# Side-chain requirements of a minibinder against a Sphingomonas RelE/ParE family toxin

A protein surface that mixes arginines and lysines with nonpolar side chains poses a problem of balance. Its charges invite acidic partners, but ion pairs must compete with water, and a charge is costly to bury beside a hydrophobic patch. The site considered here is such a surface, formed mainly by helices and a short strand of a type II toxin-antitoxin system RelE/ParE family toxin from an unclassified Sphingomonas. The binder is an 83-residue minibinder. Every structure and binding outcome described here is computed rather than measured.

Target sequence: MRKLRLSAVASADLRDIRQHSKTIFGAKVALDYMNGFRSVFGLLRERPLAGTVEEGLGQEVRKFSYRSHAVYYRFEDDVIDVIRILHHAQNARAQIGARQ

Starting binder sequence: QTEEEDIELLKDALFEVLIENNLSFDVAEKVAKKEAKKLYKKNFKNLSEKDKEKLIKKFGKDIIKFLKKEEKKNGKFNIDLIQ

A model of the two together, with the target as the first chain:
């Protein structure tokens, strides 16, 4: 299986999502949502080109949407690097530092 | 919210610390499952969310140090623990 890495910032994104979901909707909803992210990571390890290329976010950044969030990642040298996990209301260009 | 749900959320949090520290995906899942219940014991429930986060990070890093030490000692390379 391909290697998947989670940046420190992306790890913090997941932690914030879990805490927010647990606070608002309770543990059972948060668990279900986080299990879905694990399924997305598994999918990306098998199909690293599944996300769409996001022009304007920097070199080779791909986006894979899952429910209210999107996983932003790069795929290089058979490694998936998860950069950020952002809610669809967040500005990805501001959070990832893309030119516009 | 049950003890089982709390342990599962702790497992998820520990998993994330492990892969942040470059443990392989499959090993991190197995280790987090094994170790989360152990971490949950003894007043974890009563800690502030900030203190829980600190403890999870420390415990995960201690696990990584232990695994690196065991890998060197045993010469095992059939599981990619780091990267």
């Amino acid at each position: 299986m391909r290697k998947l890495r989670l940046s420190a910032v992306a790890s913090a994104d997941l932690r914030d999502i879990r805490q927010h979901s647990k606070t608002i909707f309770g543990a059972k909803v948060a668990l279900d949502y986080m299990n879905g992210f694990r399924s997305v990571f598994g999918l990306l390890r098998e199909r690293p080109l599944a996300g769409t290329v996001e022009e304007g976010l920097g070199q080779e950044v791909r986006k894979f949407s899952y429910r209210s969030h999107a996983v932003y990642y790069r795929f290089e040298d058979d490694v998936i690097d998860v950069i950020r996990i952002l809610h669809h209301a967040q500005n990805a260009r501001a959070q990832i530092g893309a030119r516009q | 919210q049950t003890e089982e749900e709390d342990i599962e959320l702790l497992k998820d949090a520990l998993f994330e610390v492990l892969i942040e520290n470059n443990l392989s995906f499959d090993v991190a899942e197995k280790v987090a499952k094994k170790e989360a219940k152990k971490l949950y014991k003894k007043n974890f429930k009563n800690l502030s969310e900030k203190d829980k986060e600190k403890l999870i990070k420390k415990f995960g890093k201690d696990i990584i140090k232990f695994l690196k030490k065991e890998e060197k000692k045993n010469g095992k390379f059939n599981i990619d623990l780091i990267q």

In each round, a script makes substitutions in the reference, which is the best design up to that point, and the variant is compared with it. All substitutions are in the binder.

## Helices 1 and 2 and the target's arginines

Round 1. With F15L in place, the binder is predicted to underperform the reference, here the starting design. F15, on binder helix 1, rests against target R38, whereas the leucine variant cannot be placed on the target with confidence. An aromatic ring offers arginine a broad, electron-rich face, which the smaller, branched leucine probably fails to replace.

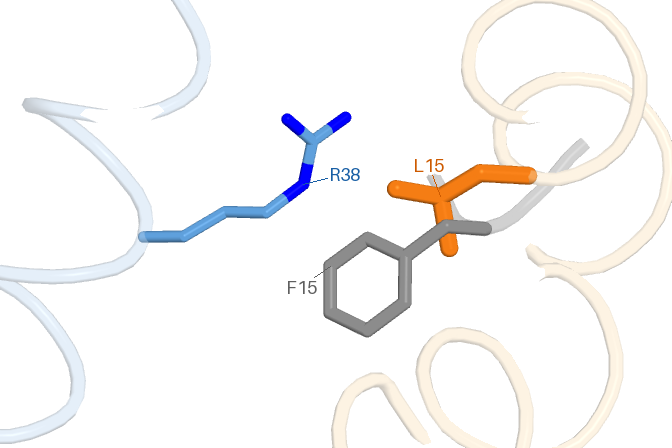
F15L beside target R38, with the old side chain in gray, the new one in orange and target residues in blue. Dashes in these pictures mark polar contacts in a single prediction; the text goes by what most predictions agree on, which may be fewer bonds.

Round 2. According to the prediction, the D26I variant binds the target worse than the reference. D26, on binder helix 2, forms a salt bridge with target R45. The variant has no reliable bound arrangement to inspect, but isoleucine cannot pair with a positive charge, so loss of the bridge is a plausible cause.

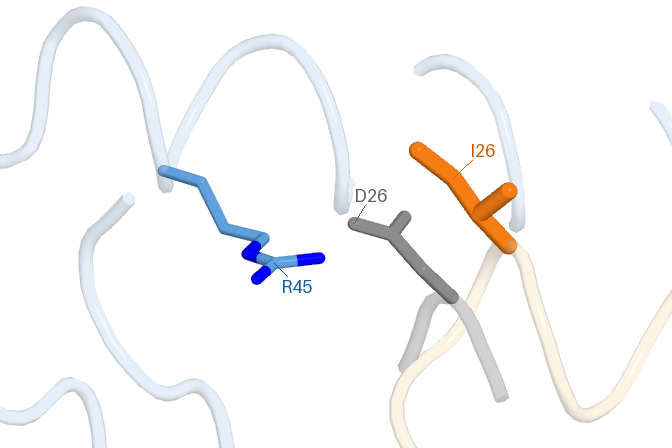
D26I shown with target R45.

Round 3. D26E+E29H is tried, and modelled binding drops. On helix 2 of the reference, D26 pairs with target R45 while E29 only grazes target R38. Glutamate keeps the charge at position 26 but lengthens its reach, and histidine removes an acid near an arginine. The variant's placement is uncertain, and either substitution could be responsible.

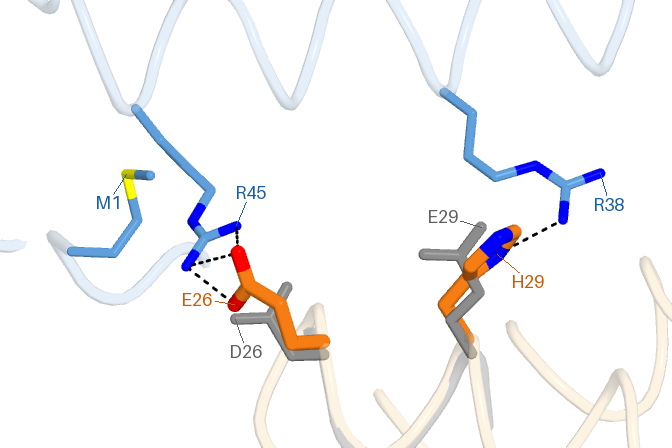
D26E+E29H with target M1, R38 and R45.

Round 4. F25A leaves the design a weaker binder in the prediction. F25, also on helix 2, lies against target F41 and R45, where its ring can meet both an aromatic partner and the long arginine side chain. Alanine retains only a methyl group and presumably gives up this packing, although no dependable complex emerges to confirm it.

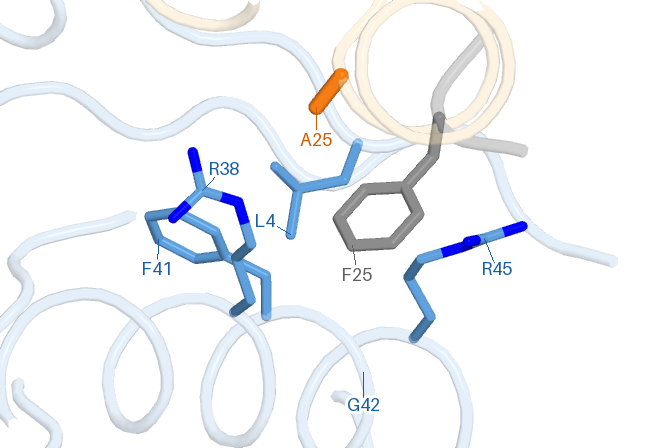
F25A among target L4, R38, F41, G42 and R45.

Round 5. Introducing E8F+E16Y decreases the binder's predicted affinity. Both positions lie on helix 1, where E8 contacts target L31, and E16 contacts target L14 while forming a salt bridge with target R18. Exchanging both acids for bulky rings may weaken attraction to the basic surface or crowd the helix. Without a trustworthy structure or either single substitution, the effects cannot be separated.

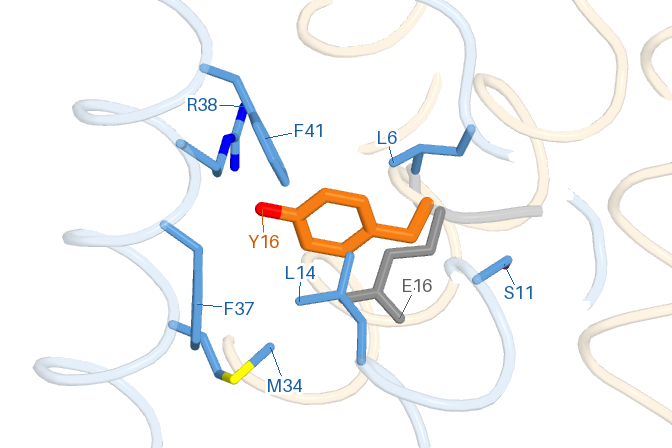
E16Y with surrounding target residues, including S11, L14, M34 and R38.

## The binder's loops and helix 4

Round 6. With I82A in place, the modelled binder falls short of the reference. I82 belongs to the binder's C-terminal loop and makes only glancing contact with target K3. So marginal a contact does not explain the decline, and the variant's position on the target is unresolved.

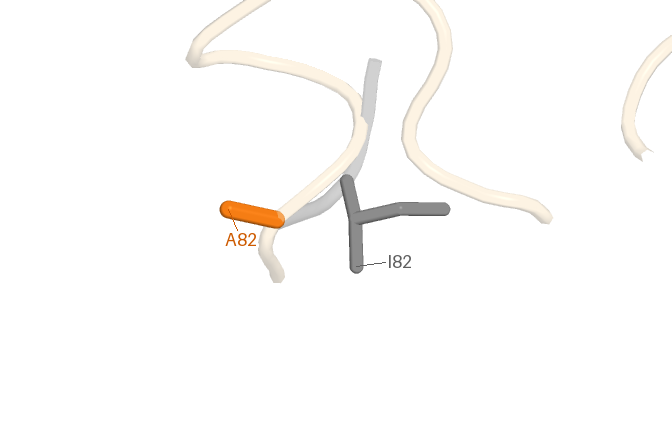
I82A, with no target residue near enough to be drawn.

Round 7. The prediction has the E53P variant binding less well than the reference. E53, on binder helix 4, lies along target R15 and forms a salt bridge with it. Proline removes the charge and lacks the backbone amide hydrogen that a helix uses for hydrogen bonding. Either effect could contribute, and the predicted complex is too uncertain to distinguish them.

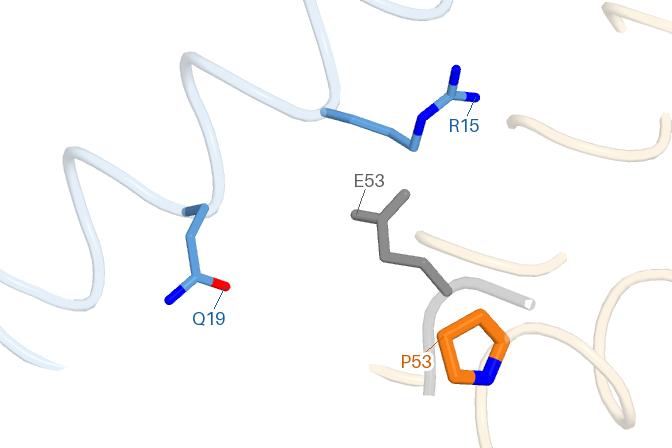
E53P opposite target R15 and Q19.

Round 8. When N22Y is tried, computed binding falls. N22 sits in the loop after binder helix 1 and just brushes target R5. The variant has no well-defined binding mode, and the contacts offer little explanation. Asparagine adopts turn conformations more readily than tyrosine, so the cost may lie within the binder. The starting design remains the reference.

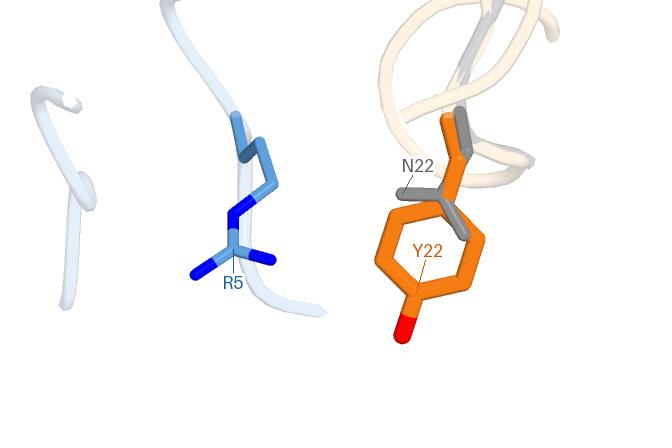
N22Y next to target R5.

## The length of helix 1 and neighboring helix 2

Round 9. E20S makes the design a far stronger predicted binder. E20, at the end of helix 1, presses against target A8 and S11 and hydrogen-bonds to the latter. The shorter S20 only skims target L6, S7, A8 and S11.

Contacts also shift along the helix. Binder E16 now packs against target S11 and takes over the hydrogen bond, binder D12 gains a salt bridge with target R18, and binder K11 no longer sits close to the like charge of target R38. A reasonable inference is that the long glutamate kept the helix from settling, so that a residue with less contact of its own allows a better interface overall. E20S is carried forward.

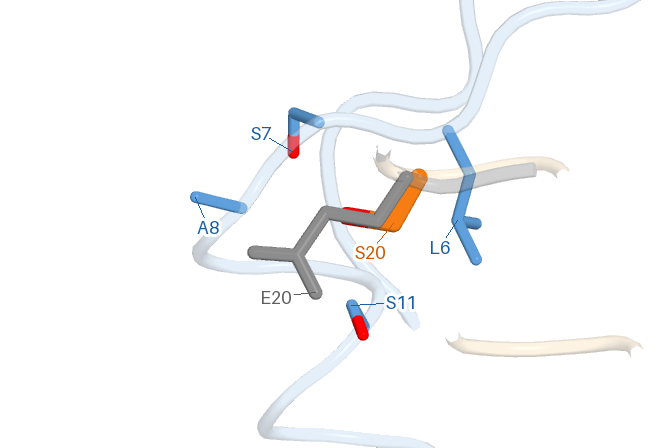
E20S alongside target L6, S7, A8 and S11.

Round 10. Introducing L9F lowers predicted affinity relative to the new reference. L9, on binder helix 1, nestles among target R18, K22, A27, A30 and L31, and phenylalanine reaches the same residues. Elsewhere, binder D12 loses its packing with target M34, binder E29 its packing with target R38, and binder E53 its salt bridge with target R15. The larger ring seems to displace the binder without finding new partners.

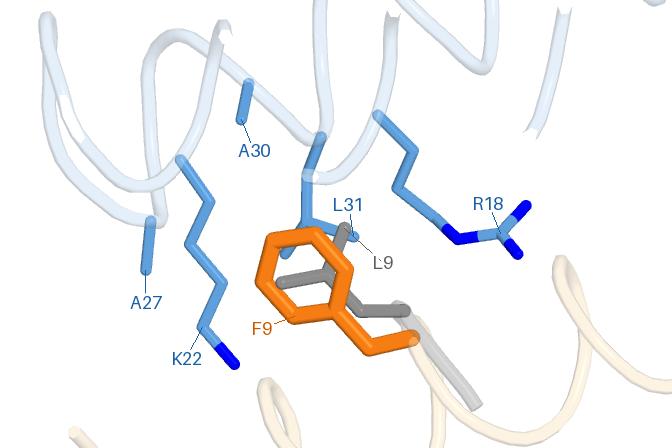
L9F surrounded by target R18, K22, A27, A30 and L31.

Round 11. With F15Q+I19Y in place, the binder is expected to underperform the reference by a wide margin. On helix 1, F15 ordinarily covers target R38 and I19 meets L6 on the target's strand. The variant yields no credible docked structure. Glutamine removes an aromatic face, and tyrosine puts a larger, partly polar group into an aliphatic contact. Either could be damaging.

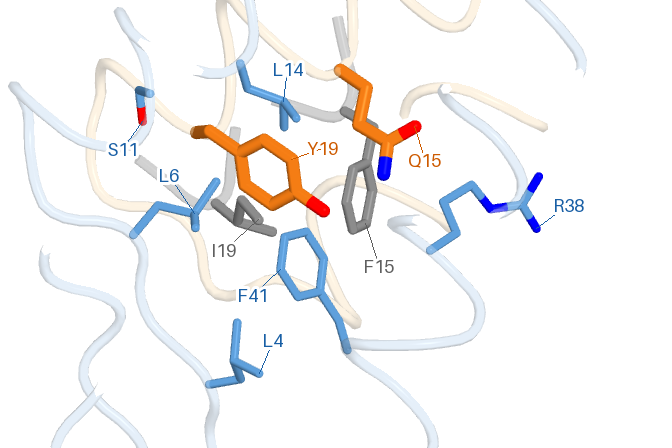
F15Q+I19Y with target L4, L6, S11, L14, R38 and F41.

Round 12. According to the prediction, the E29W variant binds far worse than the reference. In this reference, E29 on helix 2 is packed against target R38. Tryptophan can stack on arginine in principle, but here it removes a complementary charge and adds considerable bulk. These are likely liabilities, though the variant cannot be reliably positioned.

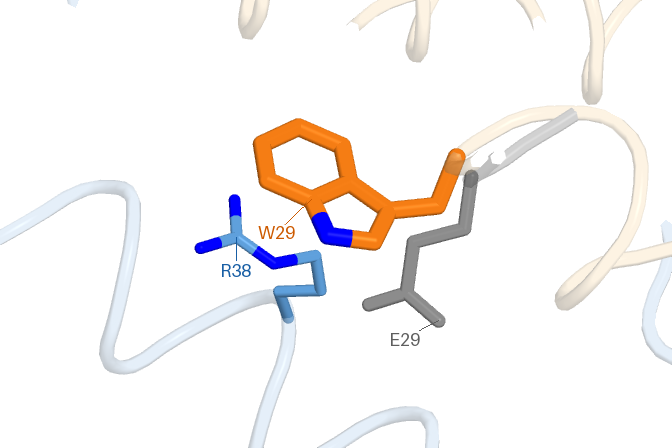
E29W beside target R38.

Round 13. D12F+E16S is tried, and modelled binding rises. Before the change, binder D12 forms salt bridges with target R18 and R38 and touches target M34. Binder E16, a turn further along helix 1, pairs with target R15 and R18, packs against target S11, L14 and R15, and hydrogen-bonds to S11. Afterward, F12 packs against target L14, M34 and R38, while S16 keeps just the hydrogen bond.

The surrounding ion pairs reorganize. Target K22 pairs with binder D6 in place of binder E49, and binder E53 moves its salt bridge from target R15 to R18. Binder S20 also settles against target L6. Covering the nonpolar patch with a ring appears to outweigh the lost central salt bridges, perhaps with serine making room, but this round tests only the pair. Both substitutions join E20S in the reference.

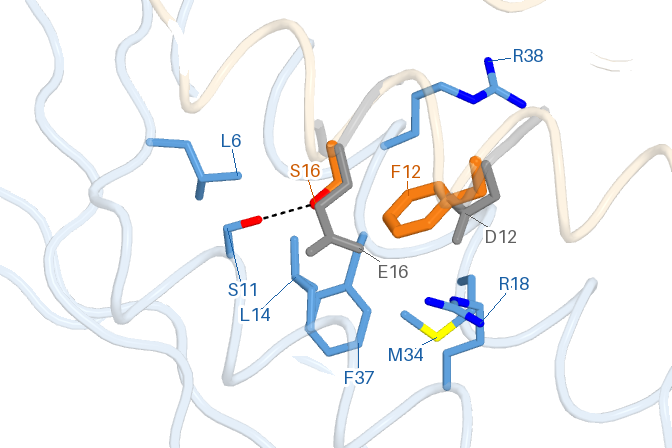
D12F+E16S with nearby target residues, including S11, L14, R18, M34 and R38.

Round 14. L9F, applied to this reference, leaves a far weaker predicted binder. L9 still occupies the niche lined by target R18, K22, A27, A30 and L31, but with phenylalanine there the complex is no longer predicted with confidence. Crowding is again plausible, possibly aggravated by binder F12 one helical turn away.

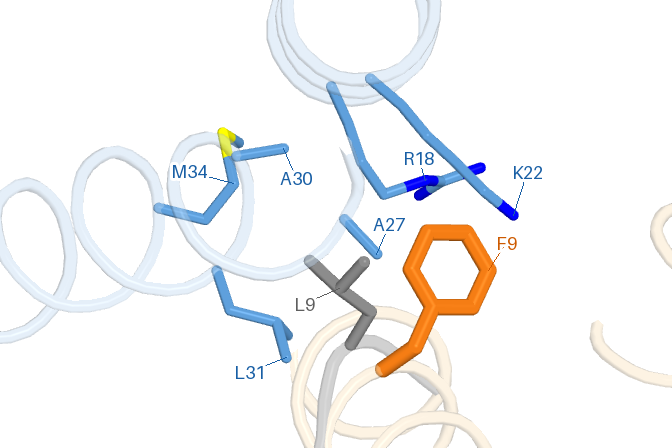
L9F with target R18, K22, A27, A30, L31 and M34.

Round 15. Introducing F12D sharply decreases computed affinity. The reversion takes away the ring that lies against target L14, M34 and R38, and no convincing binding mode remains. Because binder S16 is retained, the comparison isolates position 12 and shows that phenylalanine is strongly preferred to aspartate in this background, probably for its nonpolar packing. It does not establish whether E16S adds a benefit alongside F12.

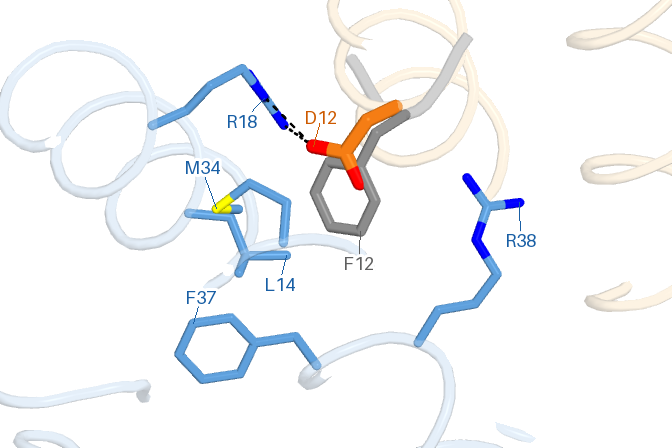
F12D among target L14, R18, M34, F37 and R38.

Round 16. With E29Y in place, the binder is predicted to fall far behind the reference. Binder E29 now both packs against target R38 and forms a salt bridge with it, and tyrosine preserves only the packing. Binder I19 gains contact with target R5, but binder S16 loses its hydrogen bond to target S11, and binder E53 and Q83 lose their packing with target Q19 and K3, respectively. Together with E29W, and consistent with the earlier pair containing E29H, this suggests that a flexible acid suits position 29 better than a ring.

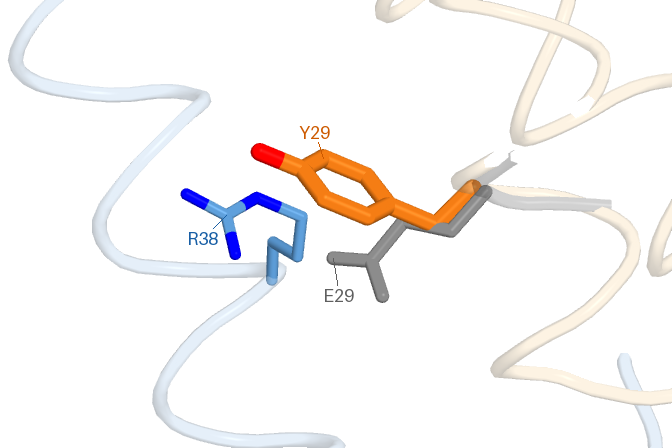
E29Y shown with target R38.

Round 17. By the prediction, the I19L variant binds better than the reference. Binder I19 contacts L6 on the target's strand, while L19 reaches both L4 and L6 of the target. A close approach between the like charges of binder K52 and target K22 also disappears. Leucine matches isoleucine in size but branches further from the backbone and is more favorable in a helix, so shape is a likely source of the gain. I19L is carried forward.

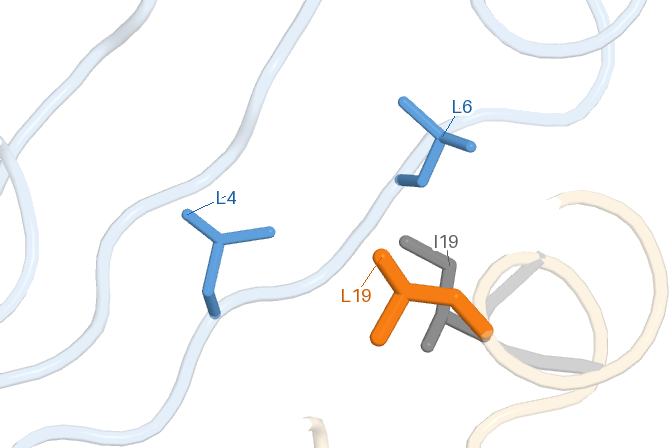
I19L facing target L4 and L6.

Round 18. L9F is tried in the updated reference, and modelled binding drops. Phenylalanine contacts the same target residues as leucine, namely R18, K22, A27, A30 and L31. However, binder D6 loses its salt bridge with target K22, binder E53 its hydrogen bond to target Q19, and binder Q83 its packing with target K3. L9F thus fares worse in every background tested, which suggests that the niche admits a ring only at the expense of the fit elsewhere.

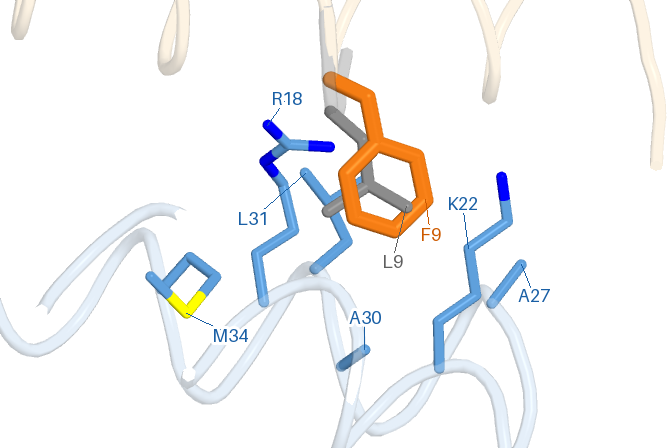
L9F amid target R18, K22, A27, A30, L31 and M34.

## The whole interface

The best design overall is the reference established in round 17. It carries D12F+E16S+I19L+E20S and is predicted to bind far better than the starting design, with a confidently modelled interface.

Final binder sequence: QTEEEDIELLKFALFSVLLSNNLSFDVAEKVAKKEAKKLYKKNFKNLSEKDKEKLIKKFGKDIIKFLKKEEKKNGKFNIDLIQ

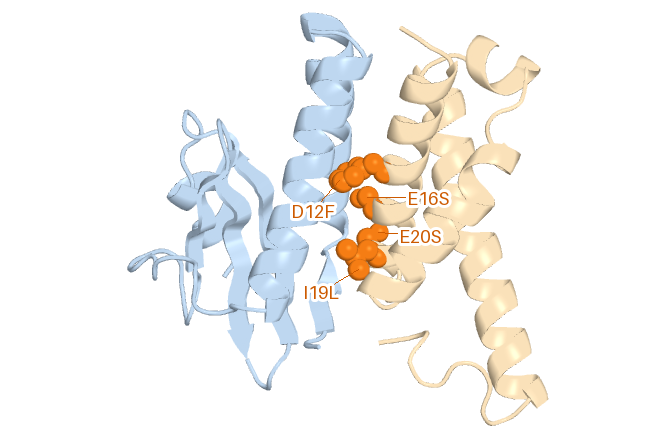
The final complex, with the target in pale blue, the binder in pale orange and the side chains that differ from the start as orange spheres.

The predictions favor a nonpolar face along binder helix 1, with each side chain matched to its site. Leucine at position 9 fits the niche around target A27, A30 and L31, and phenylalanine at 12 covers target L14 and M34. Phenylalanine at 15 lies against target R38, and leucine at 19 meets target L4 and L6. On helix 2, phenylalanine at 25 extends the packing to target F41 and R45. Small polar residues suit the region near target S11, with serine favored at binder position 20 and, in combination with F12, at position 16.

Around this face, the favored design answers the target's positive charges with acids. Binder D6, D26, E29 and E53 pair with target K22, R45, R38 and R18, respectively. Binder Q83 adds a hydrogen bond to the backbone of target L4, although neither it nor D6 is tested by substitution.

The predictions disfavor phenylalanine at binder position 9, large rings at 29, a long glutamate at 20, and the smaller replacements tried for the phenylalanines at 12, 15 and 25. They also argue against isoleucine at 26 and proline at 53, and for retaining binder N22 and I82 despite their marginal contacts. Basic as this site is, the modelled preference is for closely fitted nonpolar packing at its center, with acidic side chains around the rim.